Researcher: An arginine on a strand of the target, a Streptomyces polyketide cyclase, lies right against our nanobody's CDR3 loop.

The target is MTATEHEIFVNVPVQNVWATLTDPAHRQRWYGAGELTVEVEEPMRTFAFRSGSGLVGFTLQIGPGGTRVLLRETERSPRDWDAALAEISEVAQSLS

The starting nanobody is QVQLVESGGGLVQAGGSLRLSCAASRRLSTLKAIAWFRQAPGKEREFVAKIEISDGSTTYGDSVKGRFTISRDKGKNTVYLQMDSLKPEDTAVYYCAAIDLFSPTRRGGYYDYWGQGTQVTVSS

Predicted complex (target, then binder):
Amino acid sequence: MTATEHEIFVNVPVQNVWATLTDPAHRQRWYGAGELTVEVEEPMRTFAFRSGSGLVGFTLQIGPGGTRVLLRETERSPRDWDAALAEISEVAQSLS
Amino acid sequence: QVQLVESGGGLVQAGGSLRLSCAASRRLSTLKAIAWFRQAPGKEREFVAKIEISDGSTTYGDSVKGRFTISRDKGKNTVYLQMDSLKPEDTAVYYCAAIDLFSPTRRGGYYDYWGQGTQVTVSS
Repeated sequence: MTATEHEIFVNVPVQNVWATLTDPAHRQRWYGAGELTVEVEEPMRTFAFRSGSGLVGFTLQIGPGGTRVLLRETERSPRDWDAALAEISEVAQSLS
Repeated sequence: QVQLVESGGGLVQAGGSLRLSCAASRRLSTLKAIAWFRQAPGKEREFVAKIEISDGSTTYGDSVKGRFTISRDKGKNTVYLQMDSLKPEDTAVYYCAAIDLFSPTRRGGYYDYWGQGTQVTVSS
């Protein structure tokens, strides 16, 4: 079902990660400019959008001292998600 | 979150047919799987059928193979259970359940969402 999964933990409140994912100004840092076709938007929990013929989804969980971020793709893409997740971490930390 | 609403239950004579519907409040493409379970009074809940959303593959319980067919509507957020050649033993409350494609839990066998159930009664 899920073609790829990535997971990171960021030592910030879940609100910081959520803003990083959903605010277009922050999204330019880790994804790029342009409109998304959002399929799931459940605040502080799930943000998922179409990418090609598949979906890309972020699931957030509050953990000890931070936020667990689980990224899933339904179809493998050429995008470097390790680099994108590093940018997400940096942006989310900068919002403190 | 996803709400699941079952419909189509009722009273039918043995040998008859019914079609159950499970309407989901979110696009099916955001779900991993939808399944039907049933429970008769005094018995444990029994798996009936499952459809994997990504590829349409189906799985059936041994007691219903060849008689029941699970399918999905192409234009609606709805999954169907076509029940043919019904027997009194099929009498139960039928539940629709779904696995969220983006579930935070990675445990197998857990369904994230459940409907309230619809009664199917098969008389002779």

Modeller: That is the target's Arg72, with numbering sequential along each chain. All structures and binding outcomes here are predictions, with no measured affinities behind them.

Researcher: What about Arg27Lys + Glu52Trp + Phe102Ala in the binder? In CDR1, Arg27 salt-bridges target Glu39 but sits near Arg50. Glu52 in CDR2 has no steady contact. In CDR3, Phe102 rests on target Thr46, Ala48, Leu55, Gly57 and Arg72, its backbone hydrogen-bonding to Thr59 and Arg72.

Modeller: It ranks far lower, with no reliable pose. Alanine probably leaves the ring's space empty, though the mutations cannot be separated.

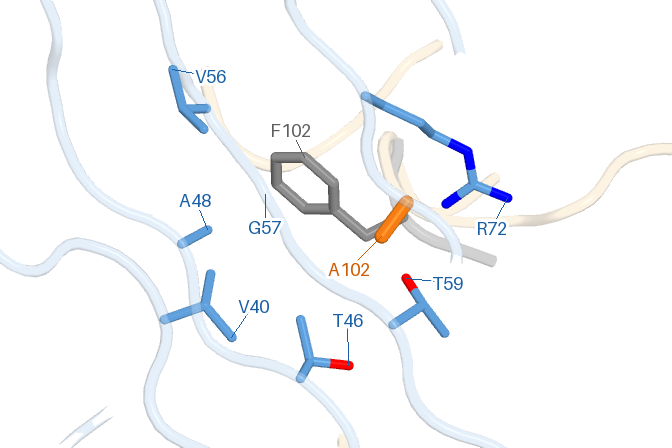
Phe102Ala, overlaid on the earlier pose near target Thr46, Ala48 and Gly57, with the old side chain gray, the new orange and target residues blue. Only one of the repeated predictions is pictured each time, with dashes for its possible hydrogen bonds; some don't hold up in repeat predictions, and the text doesn't count them.

Researcher: And Ser103Thr? This CDR3 serine's backbone hydrogen-bonds to target Arg72.

Modeller: Predicted affinity decreases. Thr103 merely grazes Thr59, and although binder Leu101 gains a backbone bond to Arg72, positions 102 and 103 lose theirs. Threonine's branching may shift the loop.

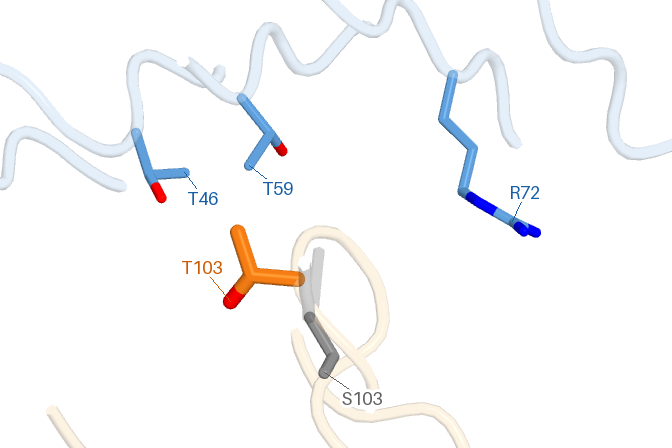
Ser103Thr near target Thr46, Thr59 and Arg72.

Researcher: Leu101Lys + Ser103Arg + Arg106Met, all in CDR3? Leu101 brushes the target's N-terminus, Leu55, Arg72 and Thr74. Ser103 bonds to Arg72, and Arg106, also near Arg72, salt-bridges target Glu5.

Modeller: This is a much poorer predicted binder, without a dependable placement. New positive charges beside Arg72 are a plausible cause.

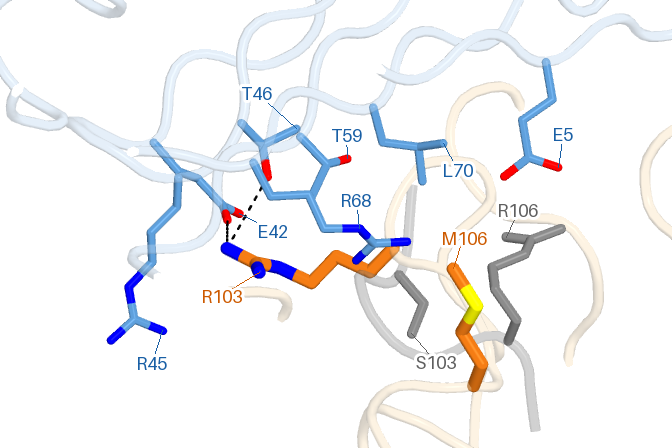
Ser103Arg + Arg106Met near target Glu5, Glu42 and Arg45.

Researcher: Thr30Pro + Leu101Trp + Ser103Trp? Thr30 in CDR1 leans on target Val40, while the other two border Arg72.

Modeller: Predicted affinity drops sharply, and the pose becomes uncertain. The tryptophans may be too bulky, or proline may distort CDR1.

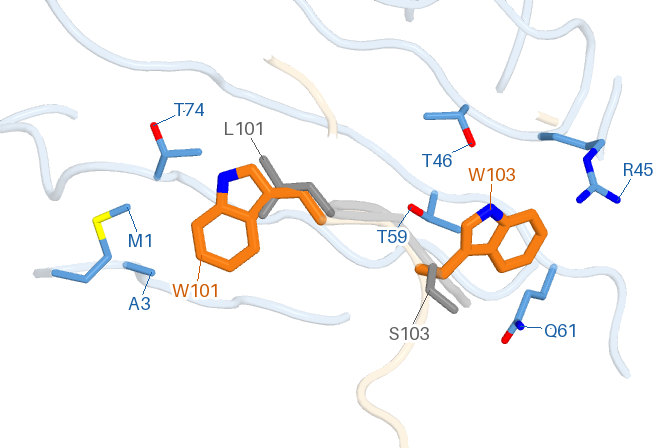
Leu101Trp + Ser103Trp near target Ala3, Arg45 and Thr74.

Researcher: What does Leu101Glu do to that light contact around target Arg72 and Thr74?

Modeller: It is predicted to be harmless. Glu101 settles against Thr74, while Phe102 loses its backbone bond to Arg72, perhaps an even trade. No salt bridge appears.

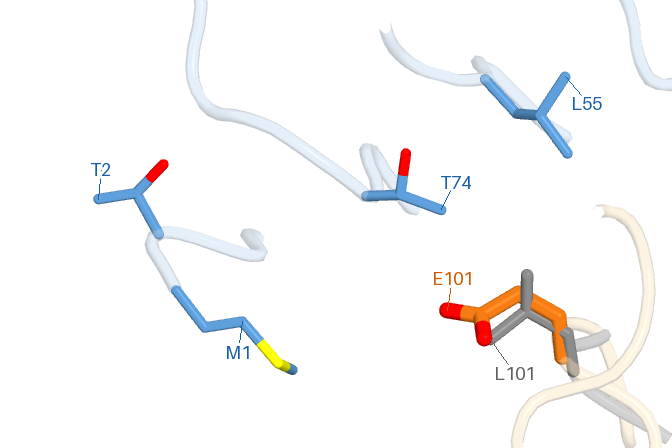
Leu101Glu near target Leu55 and Thr74.

Researcher: Pro104Gln? This CDR3 proline lies against target Thr59 and Gln61.

Modeller: The variant ranks lower. Gln104 still touches Thr59 and hydrogen-bonds to Gln61, but Phe102's backbone bond to Thr59 goes. Proline's rigidity probably helps align that backbone.

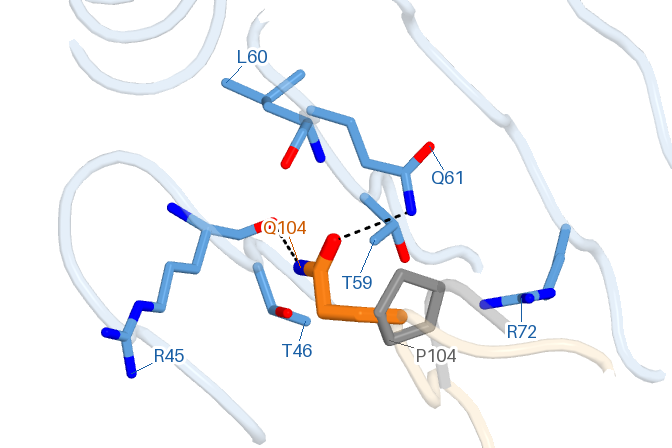
Pro104Gln near target Thr59 and Gln61.

Researcher: Ser54Phe, in CDR2, where serine just reaches target Met1?

Modeller: The ranking is essentially unchanged. The ring rests on Met1, but a chain end may be too mobile to offer much. The starting sequence remains the best design so far.

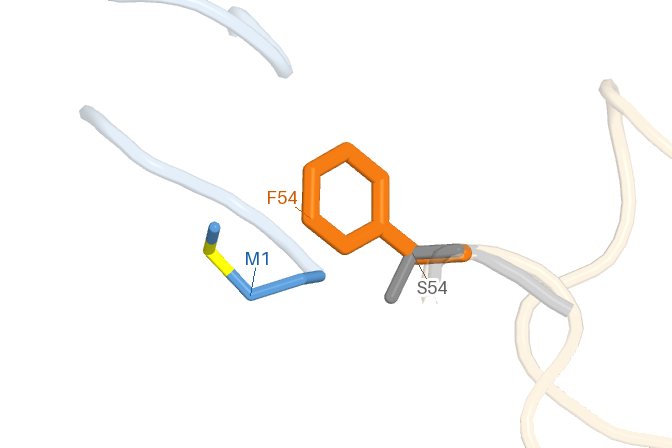
Ser54Phe beside target Met1.

Researcher: Arg27Asp + Leu101Phe + Ser103Tyr? Arg27 lies between target Glu39 and Arg50, Leu101 makes only glancing contacts, and Ser103 bonds to Arg72.

Modeller: Predicted affinity increases, making this the best design so far, and all three carry forward. Phe101 covers target Ala3, Arg72, Glu73 and Thr74, taking over Phe102's backbone bond to Arg72. Tyr103 keeps its own, lies against Arg45 and hydrogen-bonds to Glu42. Asp27 salt-bridges Arg50 but sits close to Glu39.

Binder Pro104 shifts onto target Leu70, and binder Lys32 nears the like-charged Arg72. Flat rings suit long arginine side chains and may explain the gain, but no mutation is isolated.

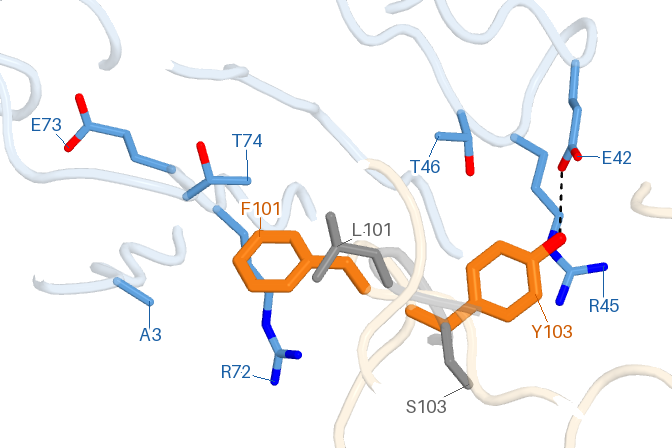
Leu101Phe + Ser103Tyr near target Glu42, Arg45, Arg72 and Thr74.

Researcher: From there, Asp27Glu + Phe102Ser + Tyr103Gln? Asp27 pairs with target Arg50, Phe102 covers the Ala48 and Gly57 patch, and Tyr103 touches Glu42 and Arg45.

Modeller: It ranks far lower, with no trustworthy pose. Losing both rings probably strips away central packing.

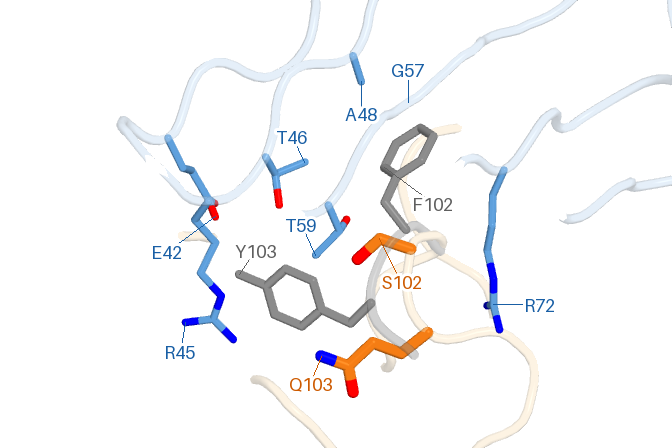
Phe102Ser + Tyr103Gln, overlaid on the earlier pose near target Arg45, Ala48 and Gly57.

Researcher: Asp27Gly + Ser54Asn + Phe102Tyr? Asp27 has its salt bridge, Ser54 skims target Met1, and Phe102 sits on that same patch.

Modeller: The combination is predicted to be very harmful, leaving the pose unresolved. Tyrosine's hydroxyl may not fit there, though either other mutation could contribute.

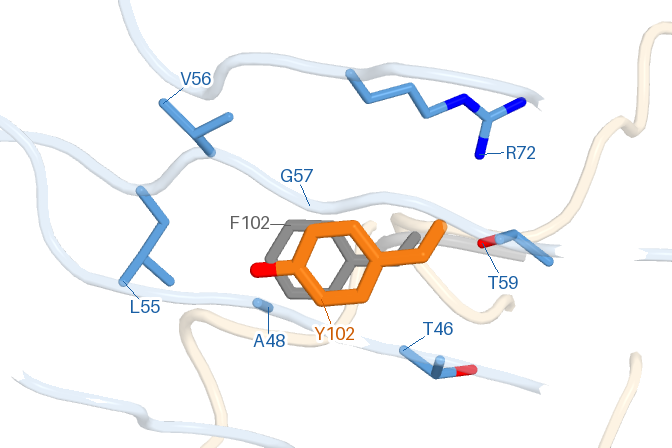
Phe102Tyr near target Ala48, Leu55 and Gly57.

Researcher: Asp27Glu + Phe101Leu + Phe102Pro? Besides Asp27's link to target Arg50, this involves the rings on Thr74 and Gly57.

Modeller: Predicted affinity falls steeply, and no clear pose emerges. Proline has neither an aromatic ring nor a backbone NH, so it may disrupt both packing and bonding to Thr59.

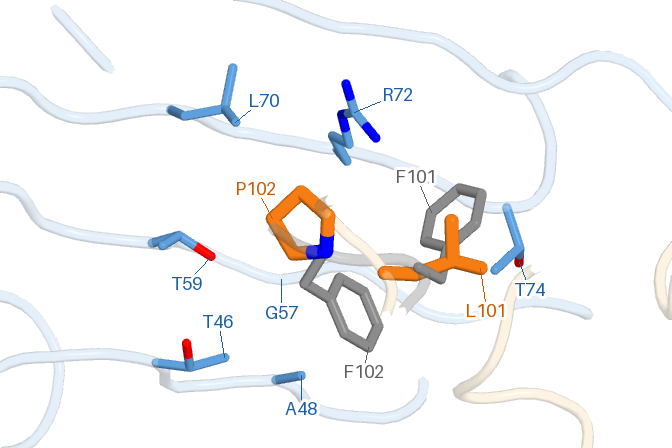
Phe101Leu + Phe102Pro, overlaid on the earlier pose near target Gly57, Thr59 and Thr74.

Researcher: Tyr113Lys? This CDR3 tyrosine hardly touches target Glu42.

Modeller: It is a far poorer predicted binder. Lys113 finds no steady partner, and Phe102 slips off Thr46 toward Arg72. Tyr113 may support the loop's shape.

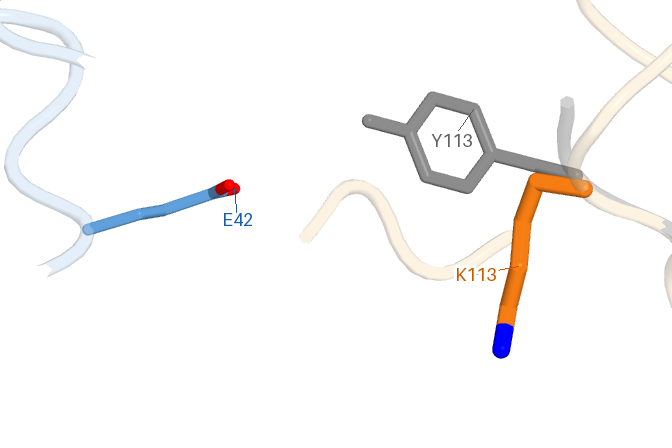
Tyr113Lys near target Glu42.

Researcher: Arg106Thr? Arg106 no longer has a stable target contact.

Modeller: It ranks lower. Threonine has none either, and binder Lys32 moves away from Arg72, which should ease repulsion. The contacts don't explain this loss.

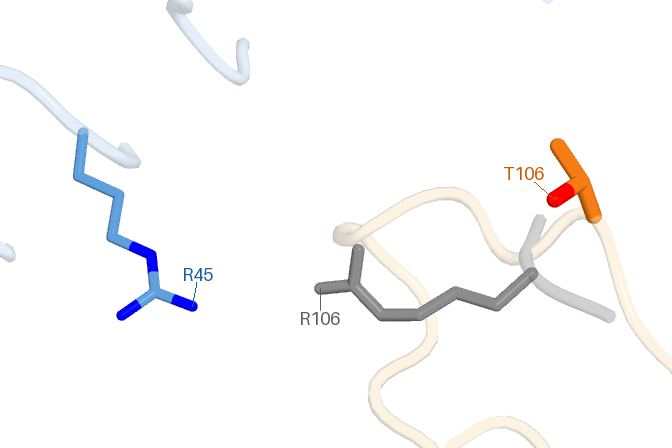
Arg106Thr near target Arg45.

Researcher: Arg26Ile + Phe102Trp + Tyr113Ala? Arg26 in CDR1 leans on target Val40 and salt-bridges Glu42, Phe102 covers Gly57, and Tyr113 grazes Glu42.

Modeller: Predicted affinity decreases greatly, with no convincing placement. The lost salt bridge, the larger ring or weaker loop support could each be responsible.

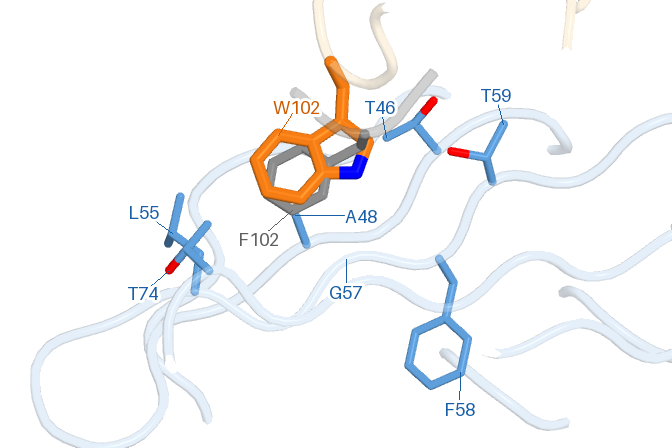
Phe102Trp near target Ala48, Leu55 and Gly57.

Researcher: Ser54Val + Phe102Thr + Arg106Trp? Ser54 brushes target Met1, Phe102 occupies its patch, and Arg106 has no steady partner.

Modeller: This too ranks far lower, without a settled pose. Threonine is probably too small to replace the ring, though its effect is not isolated.

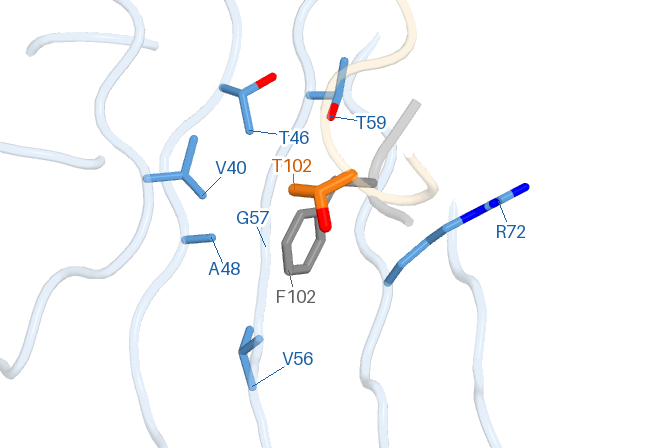
Phe102Thr, overlaid on the earlier pose near target Thr46, Ala48 and Gly57.

Researcher: And Phe102Glu alone, replacing the ring on target Thr46, Ala48, Leu55 and Gly57?

Modeller: That single mutation is predicted to be severely harmful, and no reliable pose remains. Small Ala48 and Gly57 seem to leave a flat, nonpolar floor that suits a ring and offers a carboxylate little.

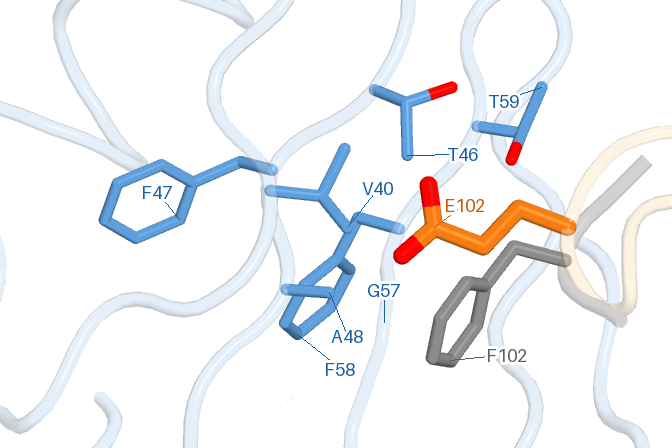
Phe102Glu, overlaid on the earlier pose near target Thr46, Ala48 and Gly57.

Researcher: Ser54Asp + Arg106Gly + Tyr113Phe? Ser54 skims target Met1, Arg106 lacks a steady contact, and Tyr113 skims Glu42.

Modeller: It ranks much lower, and its placement is uncertain. Since these residues scarcely touch the target, altered loop shape is a possible cause.

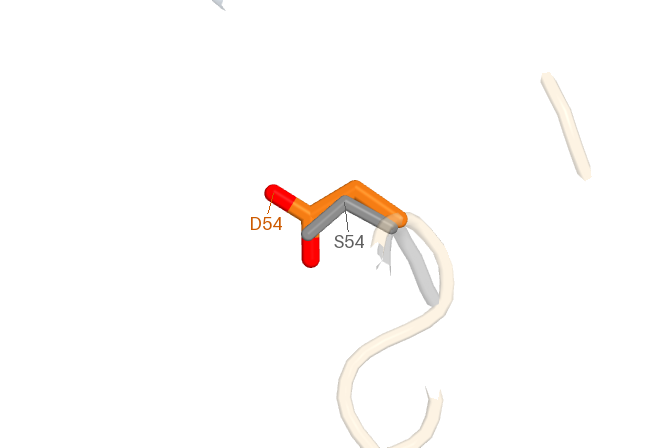
Ser54Asp, with no target residue close enough to draw.

Researcher: What about Tyr113Phe by itself, removing just the hydroxyl from the ring near target Glu42?

Modeller: Predicted affinity decreases sharply. Phe113 makes no lasting contact, while Tyr103 loses its bond to Glu42 and moves onto Thr59 and Gln61. As both lysine and phenylalanine rank far lower, the hydroxyl may help organize this part of the interface.

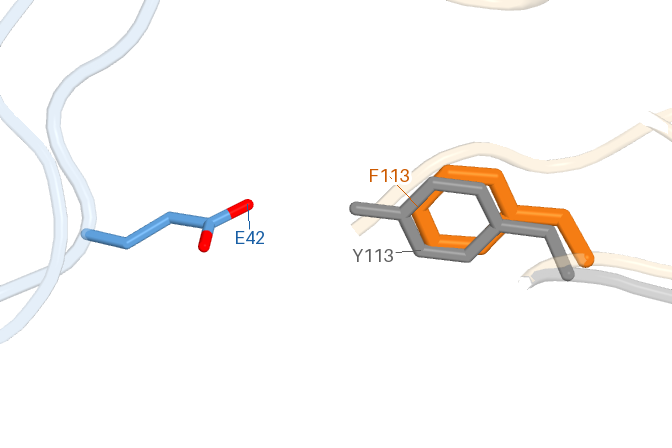
Tyr113Phe near target Glu42.

Researcher: Asp27Ile? Asp27 salt-bridges target Arg50 while sitting near the like-charged Glu39.

Modeller: The result is a better predicted binder and becomes the best design so far. Ile27 rests against Glu39, with both salt bridge and repulsion gone. Arginine and aspartate each attract one neighbor and repel the other, so an uncharged side chain plausibly escapes that conflict.

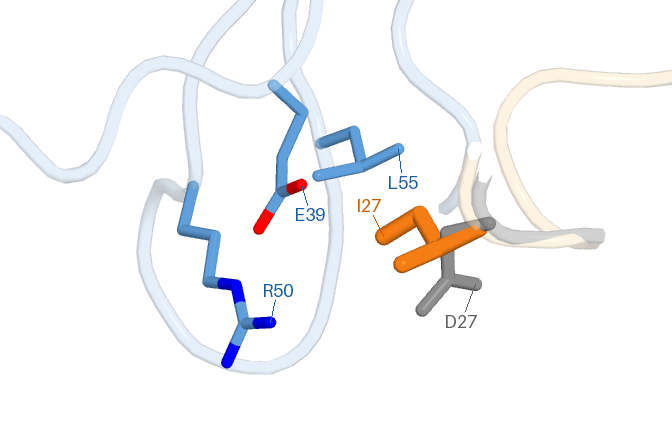
Asp27Ile near target Glu39, Arg50 and Leu55.

Researcher: Which design leads after these steps?

Modeller: The one carrying Arg27Ile + Leu101Phe + Ser103Tyr. It ranks far higher than the start, and its interface is predicted with confidence.

Its sequence is QVQLVESGGGLVQAGGSLRLSCAASRILSTLKAIAWFRQAPGKEREFVAKIEISDGSTTYGDSVKGRFTISRDKGKNTVYLQMDSLKPEDTAVYYCAAIDFFYPTRRGGYYDYWGQGTQVTVSS

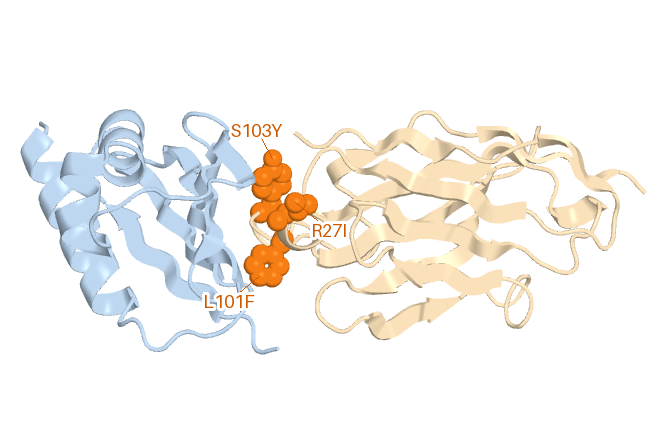
The final complex, with the target pale blue, the binder pale orange and side chains that differ from the start as orange spheres.

Researcher: So what does this target want from a binder?

Modeller: The predictions favor an aromatic stretch of CDR3 laid across the target's strands. Phe102 covers the Ala48, Leu55 and Gly57 patch, and every variant replacing it ranks far lower, although only glutamate appears alone. Beside it, Phe101 spans Arg72 to Thr74 and Tyr103 engages Glu42 and Arg45. Backbone bonds to Thr59 and Arg72 secure the stretch, probably helped by rigid Pro104.

In CDR1, they favor nonpolar isoleucine at 27, while Arg26 pairs with target Glu42 and joins Thr30 on Val40. They argue against a charge at 27 or 102, threonine at 103, and replacing Arg106 or Tyr113 merely because those residues make little contact.